# Shaping a minibinder against ribonuclease P protein component 2

A leucine on a helix of the target meets three binder residues at once, two through packing and one through a hydrogen bond to its backbone. The target is ribonuclease P protein component 2 from Ferroglobus, and its partner is a 69-residue minibinder. Every structure and outcome here is a computed prediction, with no binding measurement behind it.

Target sequence: MRSYERLTSSFKGKKRYIALEFIGDREISREEIYEKLKEQLLELYGEFGYADFRIIQFRDNKGIISVKLRDLEKTKNAITLISDVNGTKVVPVILGVSGTIRSCRRKYLGGD

Starting binder: MFEKAFEKIKKLLKEGKRDEIVSELRSVLREGGDEFAERLVSKLLLEAYLKGDDELFDAINKAFKKVLQ

The predicted pose of the binder on its target:
């Protein structure tokens, strides 16, 4: 009984890291991406538009978003459909997804 | 494959066949899965953006939104 709940909780808590880039004519801030992604999720999914995501890093229109595994696909779909941010037309590009921040940086952001 | 789906959707877009674009994107999502469909749509959007073709861009975006809703 307790081990089933622990296993279920552990599975539900699993995270993925989305590396992404926004192609556009200006630098988009971390705050703008956060608010736009929230808005896009709600526009696309309505009452099911909640996703547990966080901006890990975002600079020079590239970054990493942390998201719960169960919310991965709807979050990727919402990102893909973002077409403008505060009047600036943009094209989102998902560079890849990984299971750790370190792997995400190395594979998709050129490492450090 | 990817190139066939990409060229088919570009042809439908050129012909203004909106219902067929939605139908084809649904088929791509169903048969190729989420990641395949996302990559295809992203490439179509990027190409339209680089061409400065706002009407084409909006048509692709609207079609995929309709598929996902």
């Amino acid at each position: 009984m307790r081990s089933y709940e622990r296993l279920t909780s552990s599975f539900k808590g699993k995270k993925r890291y989305i590396a992404l880039e926004f192609i556009g004519d200006r630098e988009i801030s971390r705050e703008e991406i956060y608010e736009k992604l929230k808005e896009q999720l709600l526009e696309l999914y309505g009452e099911f538009g909640y996703a547990d995501f966080r901006i890990i890093q975002f600079r020079d229109n590239k970054g990493i978003i942390s998201v719960k595994l169960r919310d991965l696909e709807k979050t990727k779909n919402a990102i893909t459909l973002i077409s403008d941010v505060n009047g600036t037309k943009v094209v989102p590009v998902i560079l890849g997804v990984s299971g750790t921040i370190r792997s995400c940086r190395r594979k998709y952001l050129g490492g450090d | 494959m990817f190139e066939k789906a990409f060229e088919k959707i570009k042809k439908l877009l050129k012909e203004g066949k909106r219902d067929e674009i939605v139908s084809e994107l649904r088929s791509v999502l169903r048969e190729g899965g989420d990641e395949f469909a996302e990559r295809l749509v992203s490439k179509l959007l990027l190409e339209a953006y680089l061409k400065g073709d706002d009407e084409l861009f909006d048509a692709i975006n609207k079609a995929f939104k309709k598929v996902l809703q």

That leucine is target Leu81, touched by Asn61, Phe64 and Lys65 of the binder's fourth helix. On the binder's third helix, Leu46 and Tyr49 rest against target Val91, while Asp34 lies near the like-charged target Glu73. Each trial modifies the working design, the best so far, and is compared with it.

## Trial 1: Glu38Gln

Glu38Gln, on the third helix, is expected to help. The glutamate lies against target Thr80 and Ile94, whereas glutamine hydrogen-bonds to target Glu73 and Asn77 and touches Lys76. Binder Ser42 also gains a hydrogen bond to the backbone of target Pro92. A neutral hydrogen-bond donor probably suits the surroundings of Glu73 better than another acid. Gln38 is kept.

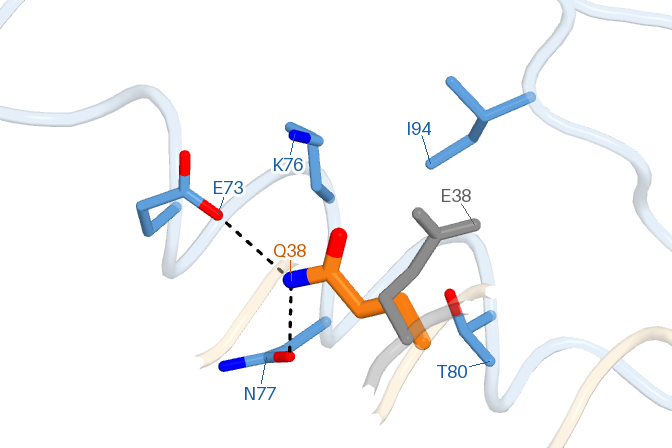
Glu38Gln, with the old side chain gray, the new one orange and target Glu73, Lys76, Asn77, Thr80 and Ile94 blue. Each close-up shows one of several predicted models, with close polar atoms joined by dashes; the discussion ignores those that don't recur across predictions.

## Trial 2: Ser42Thr and Lys65Phe

Together, Ser42Thr and Lys65Phe are superior by the score. On the third helix, threonine, with its extra methyl group, trades the bond to target Pro92 for packing against Val93. Phenylalanine gives up a salt bridge to target Glu43, still touches Glu43 and Leu81, and adds Leu44. Binder Gln69 gains a hydrogen bond to that leucine's backbone. Both replacements are kept, though this trial cannot divide the credit.

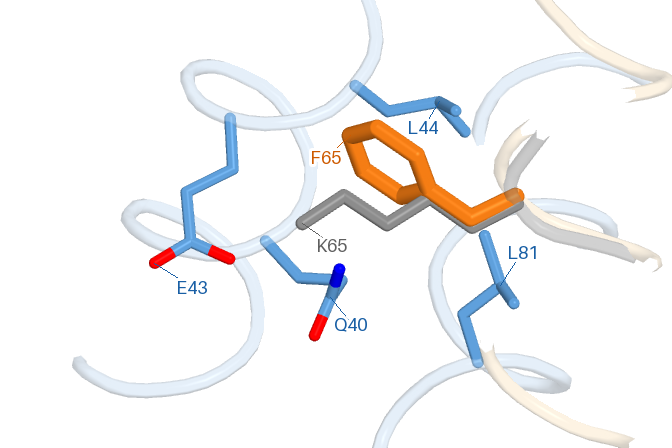
Lys65Phe beside target Gln40, Glu43, Leu44 and Leu81.

## Trial 3: Ala63Ser

Ala63Ser, on the fourth helix, makes no appreciable difference. Neither side chain keeps steady contact with the target, so the added hydroxyl has no partner there. Ala63 stays.

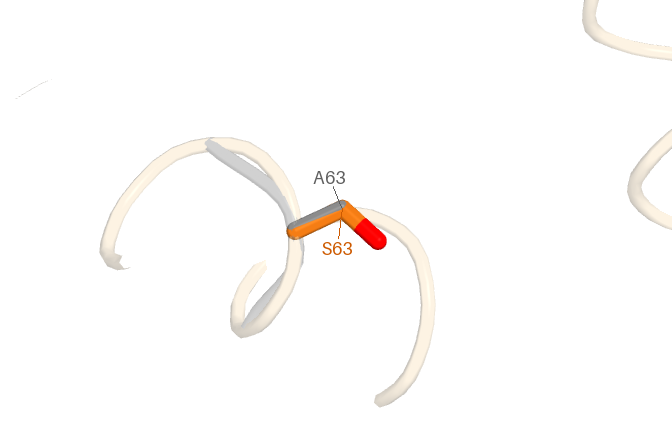
Ala63Ser, with no target residue near enough to draw.

## Trial 4: Leu45Trp

Leu45Trp, on the third helix, is expected to hurt badly. Leucine only grazes target Thr80 and Val91, while tryptophan presses against Thr80 and Leu81. Binder Gln38 gains contact with Thr80 but loses its bond to target Glu73, and binder Tyr49 leaves target Ile23. The bulky ring may gain its contacts by unsettling its neighbours. It is discarded.

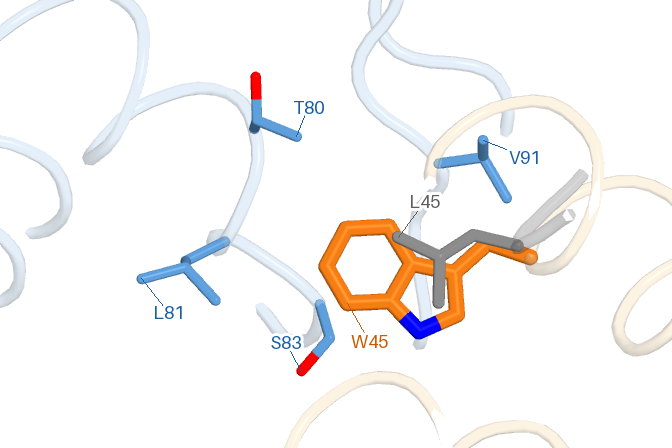
Leu45Trp among target Thr80, Leu81, Ser83 and Val91.

## Trial 5: Val41Ile and Leu68Met

The pair Val41Ile and Leu68Met is far inferior by the score. Position 41, on the third helix, touches target Thr80 either way. On the fourth, methionine keeps target Asn77 but exchanges Leu44 for Leu81. Binder Asp34 gains a hydrogen bond to Asn77, while binder Tyr49 loses target Ile23 and binder Gln69 loses its backbone bond. Altered bulk may shift the helices, but neither replacement can be blamed alone. Both are dropped.

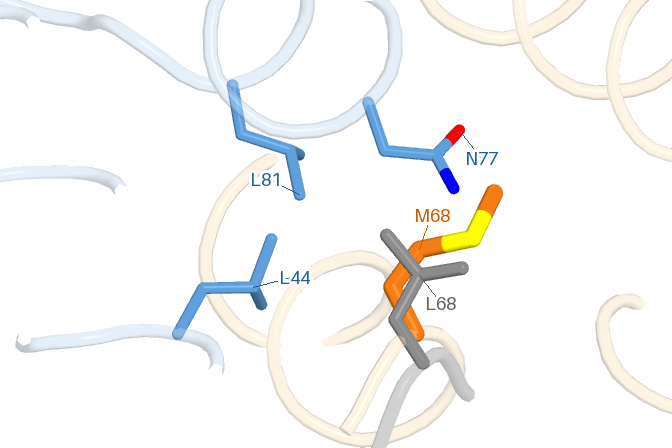
Leu68Met near target Leu44, Asn77 and Leu81.

## Trial 6: Phe57Gln

Phe57Gln, on the fourth helix, comes out level. The ring's packing against target Ser83, Lys89 and Val91 gives way to a hydrogen bond to the Val90 backbone, and binder Asp54 loses its salt bridge with Lys89. The gain may offset the losses. Phe57 remains.

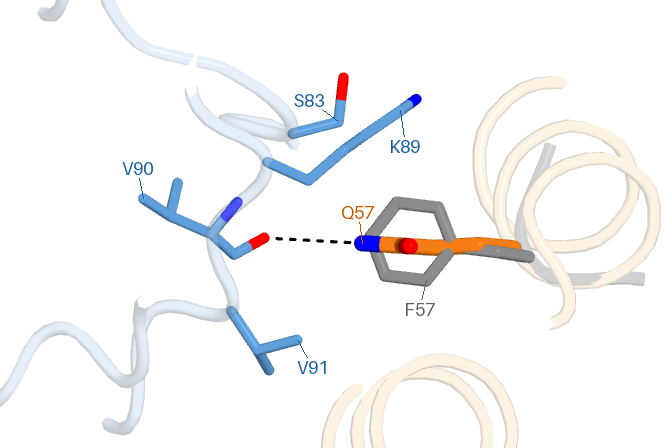
Phe57Gln facing target Ser83, Lys89, Val90 and Val91.

## Trial 7: Glu35Thr

Glu35Thr, on the third helix, is expected neither to help nor to hurt. Glutamate scarcely reaches target Glu73 and Lys76, whereas threonine hydrogen-bonds to Lys76, as binder Gln38 now does too. The contacts do not explain the lack of benefit. Glu35 stays.

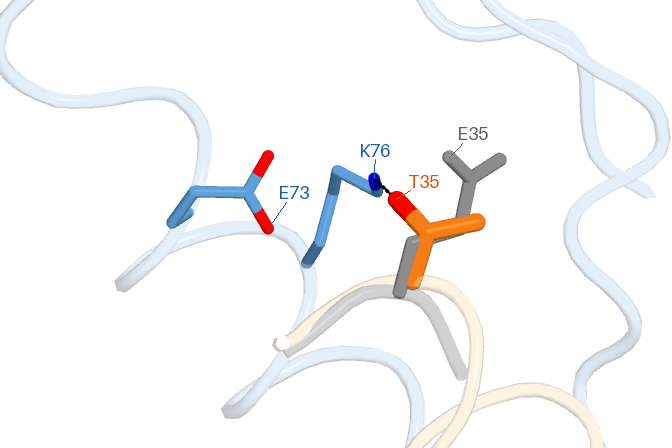
Glu35Thr beside target Glu73 and Lys76.

## Trial 8: Leu45Ala and Phe65Leu

With Leu45Ala and Phe65Leu, the score hardly moves. Alanine only brushes target Val91, but the leucine it replaces had little contact to lose. Leu65 keeps target Leu81 and lets go of Glu43 and Leu44, while binder Asn61 and Gln69 lose their bonds to the target backbone. The smaller pair is tolerated but not adopted.

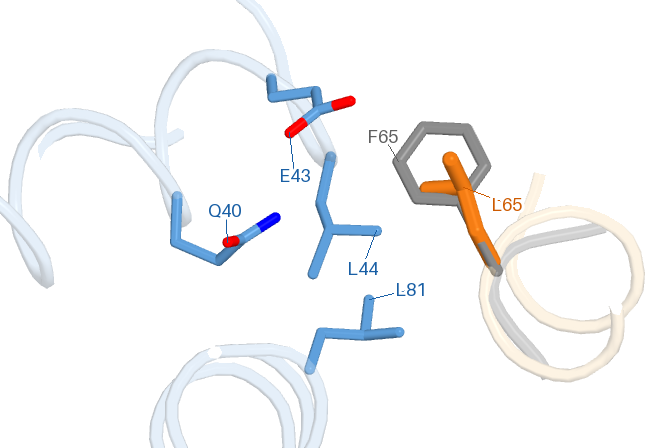
Phe65Leu near target Gln40, Glu43, Leu44 and Leu81.

## Trial 9: Phe65Lys

The reversal Phe65Lys roughly ties with the working design. Lysine restores the salt bridge to target Glu43 and still touches Leu81, while binder Leu68 and Gln69 lose their hold on target Leu44. Because this variant holds up with Thr42 but without the ring, threonine probably supplies most of the gain in trial 2. The working design keeps Phe65.

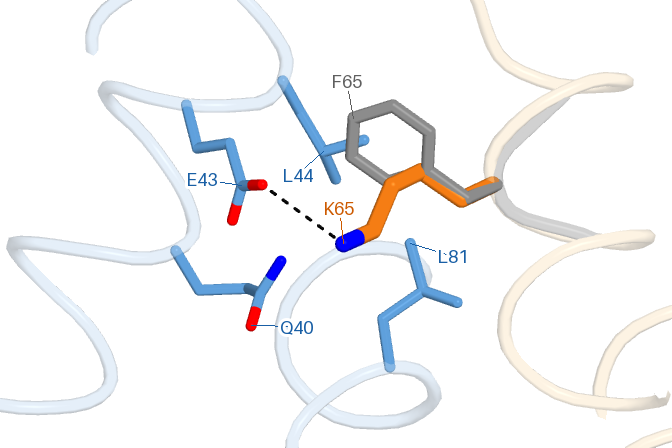
Phe65Lys with target Gln40, Glu43, Leu44 and Leu81.

## Trial 10: Leu45Lys and Leu56His

Combining Leu45Lys with Leu56His is expected to help. Where leucine made only glancing contact, lysine hydrogen-bonds to the backbone of target Thr80 and Ile82. Its slender chain can carry an amino group to carbonyl oxygens, which leucine, alanine and the bulky tryptophan do not engage. Binder Asn61 adds packing against target Leu81, though binder Gln69 loses its backbone bond.

Position 56, on the fourth helix, has no steady target contact before or after. Lysine is thus the likelier cause, but it is not tested alone. Both replacements enter the working design.

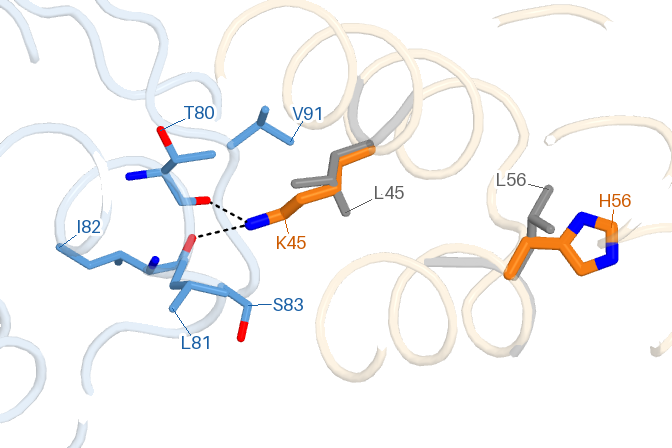
Leu45Lys and Leu56His, with target Thr80, Leu81, Ile82, Ser83 and Val91.

## Trial 11: Phe64Ala

Phe64Ala leaves the prediction essentially unchanged. The ring covers target Thr80 and Leu81, whereas alanine hardly reaches Leu81, and binder Asn61 loses its contacts there too. Binder Leu68 leaves target Leu44 and picks up Thr80, perhaps compensating in part. Phe64 is retained.

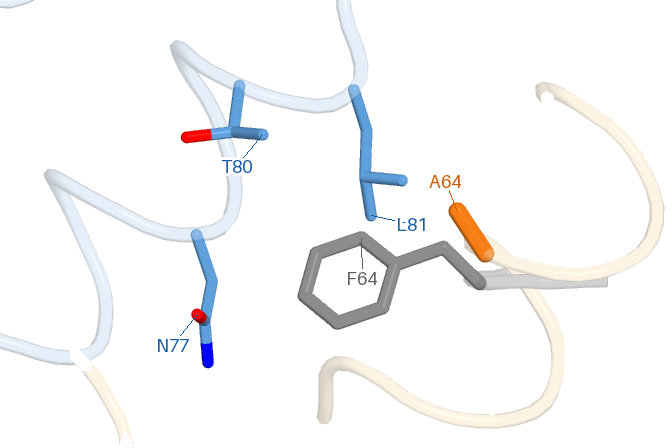
Phe64Ala opposite target Asn77, Thr80 and Leu81.

## Trial 12: Asp34Gly and Asn61Tyr

Asp34Gly with Asn61Tyr is neither superior nor inferior by the score. Glycine removes a negative charge near target Glu73, along with most of the contact. Tyrosine rests on target Leu81 without asparagine's backbone bond. Binder Gln38 gains packing against target Thr80, and binder Lys45 and Gln69 gain hydrogen bonds to target Ser83 and Leu44, respectively. These shifts may cancel, and neither replacement is kept.

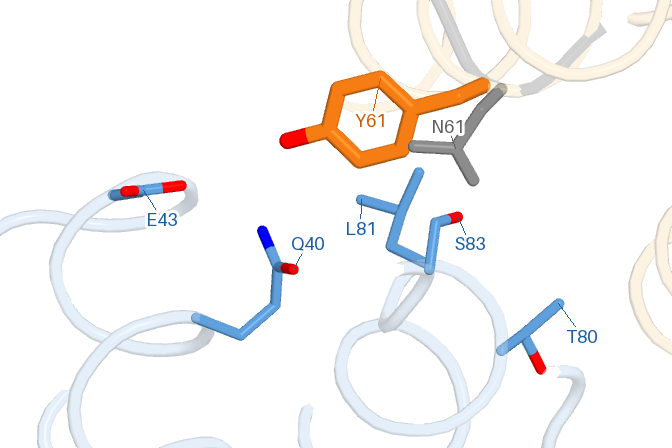
Asn61Tyr among target Gln40, Glu43, Thr80, Leu81 and Ser83.

## Trial 13: Phe65His and Gln69Tyr

No clear change follows from Phe65His and Gln69Tyr. Histidine still packs against target Glu43 and Leu81, exchanging contact with Leu44 for a hydrogen bond to Glu43. At the binder's tail, tyrosine skims target Glu43 and Leu44 as lightly as glutamine does. The pair is set aside.

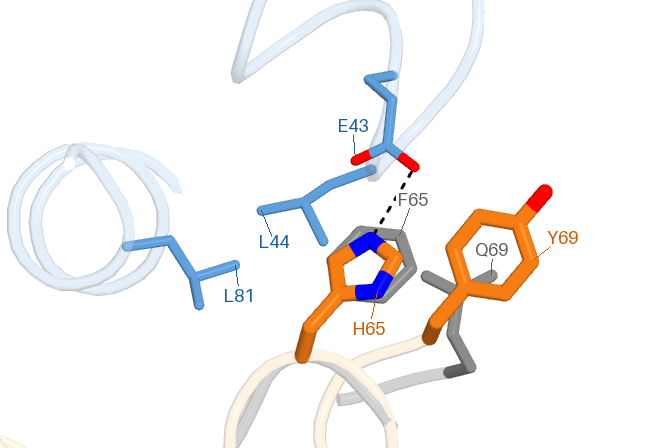
Phe65His and Gln69Tyr near target Glu43, Leu44 and Leu81.

## Trial 14: Glu35Arg and Gln38His

Glu35Arg and Gln38His together score about even with the working design. Arginine finds no steady partner. Histidine lacks glutamine's bond to target Glu73, but hydrogen-bonds to Asn77 and Thr80 and still touches Lys76. Binder Asp34 turns from Glu73 to a salt bridge with Lys76. This fits a preference for an uncharged polar residue at position 38. Neither replacement is adopted.

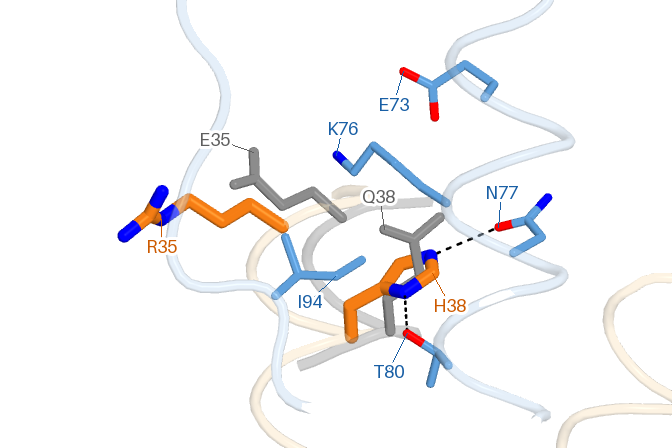
Gln38His and Glu35Arg with target Glu73, Lys76, Asn77, Thr80 and Ile94.

## Trial 15: Phe65Lys

Phe65Lys, now alongside binder Lys45 and His56, is again neutral. Lysine packs against target Glu43 and Leu81, and its salt bridge to Glu43 seems to make up for the ring's contact with Leu44. Phe65 stays.

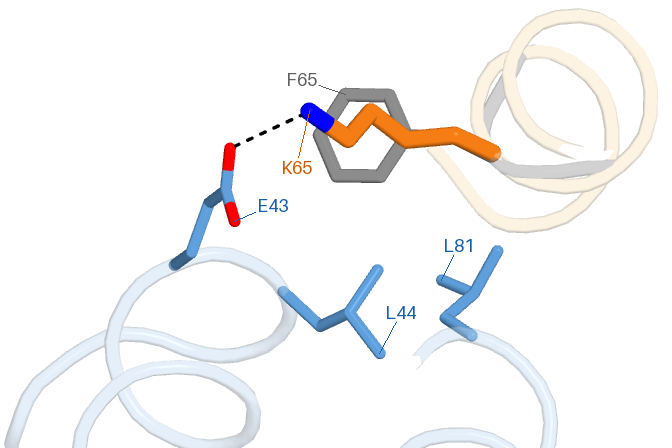
Phe65Lys beside target Glu43, Leu44 and Leu81.

## Trial 16: Asp34Ser

Asp34Ser is not expected to matter much. Serine removes the like charge beside target Glu73 and only grazes it, while binder Gln69 regains its bond to the target Leu44 backbone. Any repulsion from position 34 appears to cost little, and Asp34 remains.

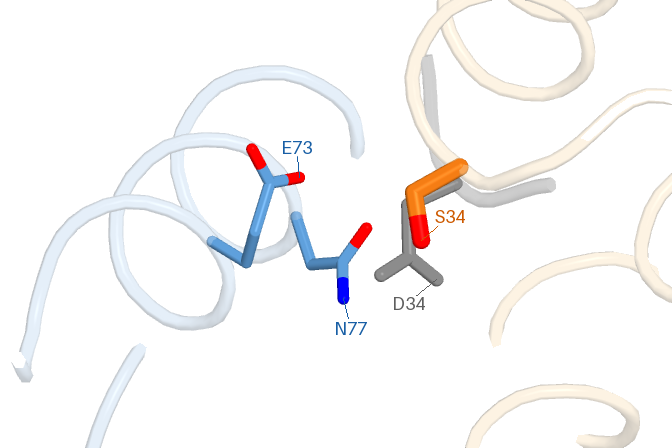
Asp34Ser near target Glu73 and Asn77.

## Trial 17: Phe65Arg and Leu68Val

Phe65Arg plus Leu68Val amounts to a draw. Arginine forms a salt bridge with target Glu43 while lying along Leu44 and Leu81. The shorter valine loses both of those leucines and keeps only target Asn77. One replacement may offset the other, or both may matter little. Neither is carried forward.

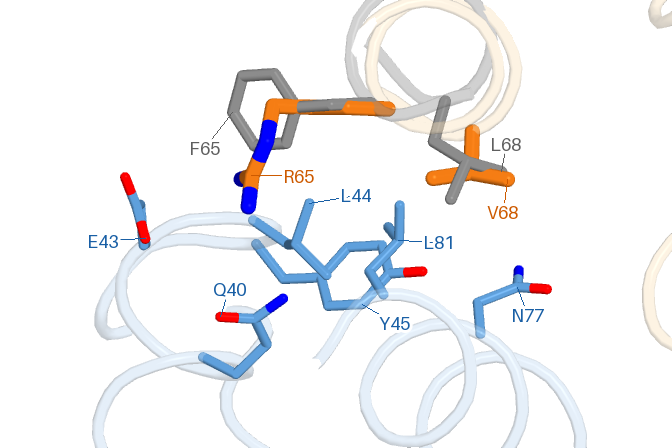
Phe65Arg and Leu68Val with target residues including Glu43, Leu44, Asn77 and Leu81.

## Trial 18: Asp54His and Phe57Tyr

By the score, Asp54His with Phe57Tyr is on a par with the working design. Histidine, on the fourth helix, replaces the salt bridge to target Lys89 with simple packing. Tyrosine keeps target Ser83 and Lys89, loses Val91 and hydrogen-bonds to the Val90 backbone, as glutamine did. The working design is unchanged.

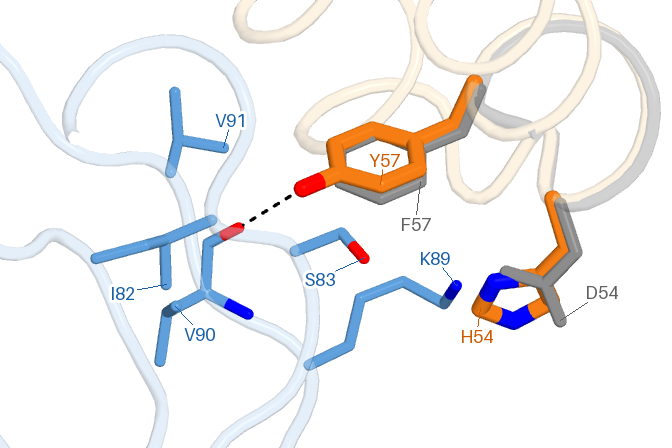
Phe57Tyr and Asp54His facing target Ile82, Ser83, Lys89, Val90 and Val91.

## Trial 19: Asp34Pro and Phe57Trp

Neither help nor harm is expected from Asp34Pro with Phe57Trp. Proline scarcely meets target Glu73. Tryptophan covers target Ser83, Lys89 and Val91, just as phenylalanine does, so the larger ring finds no new partner. Binder Asn61 loses its contacts with target Leu81, while binder Gln69 regains its backbone bond. The pair is not kept.

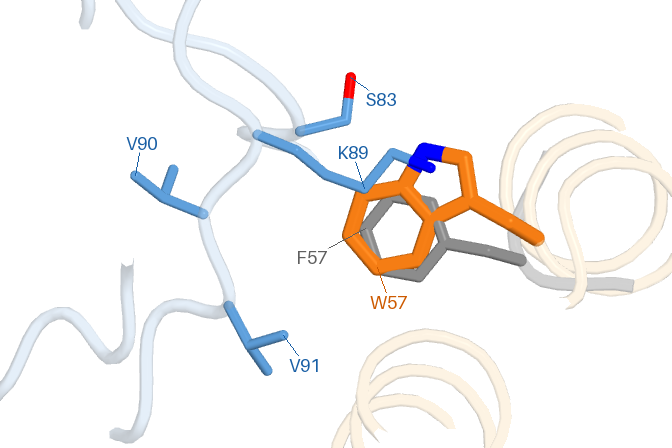
Phe57Trp against target Ser83, Lys89, Val90 and Val91.

## The resulting design

The best design overall comes from trial 10 and carries Glu38Gln, Ser42Thr, Leu45Lys, Leu56His and Lys65Phe. It is far superior to the start by the score, and its interface is predicted with confidence.

Final binder: MFEKAFEKIKKLLKEGKRDEIVSELRSVLREGGDEFAQRLVTKLKLEAYLKGDDEHFDAINKAFFKVLQ

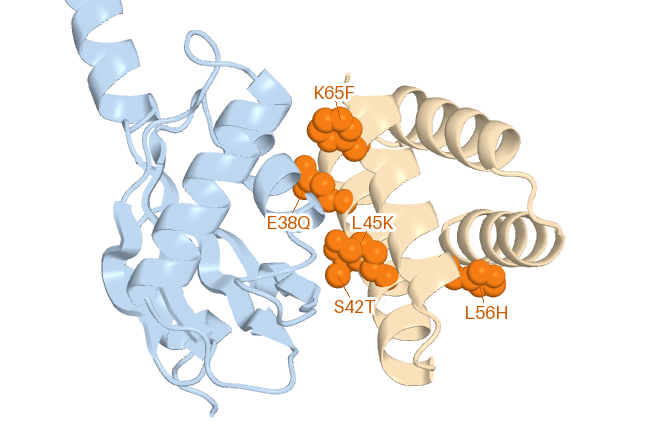
The final complex, with the target pale blue, the binder pale orange and side chains that differ from the start as orange spheres.

## What this target wants from a binder

The clearest preferences lie on the binder's third helix. At position 38, the predictions favor an uncharged hydrogen-bonding side chain facing target Glu73 and Asn77. At 42 they appear to favor threonine against target Val93. At 45 they favor lysine reaching the backbone of target Thr80 and Ile82, although that evidence is shared with binder His56.

Nonpolar packing surrounds these contacts. Binder Leu46 and Tyr49, never varied, cover target Ile23 and Val91, while binder Phe64, Phe65 and Leu68 gather around target Leu81. Binder Asp54 and Asp58 form salt bridges with target Lys89. The fourth helix allows latitude: position 57 accepts aromatic rings or glutamine, and position 65 accepts nonpolar packing or a polar partner for target Glu43.

The predictions argue against glutamate at 38, tryptophan at 45 and the combination of isoleucine at 41 with methionine at 68. Both large setbacks separate binder Tyr49 from target Ile23, which suggests favoring side chains that add contacts while leaving that packing intact.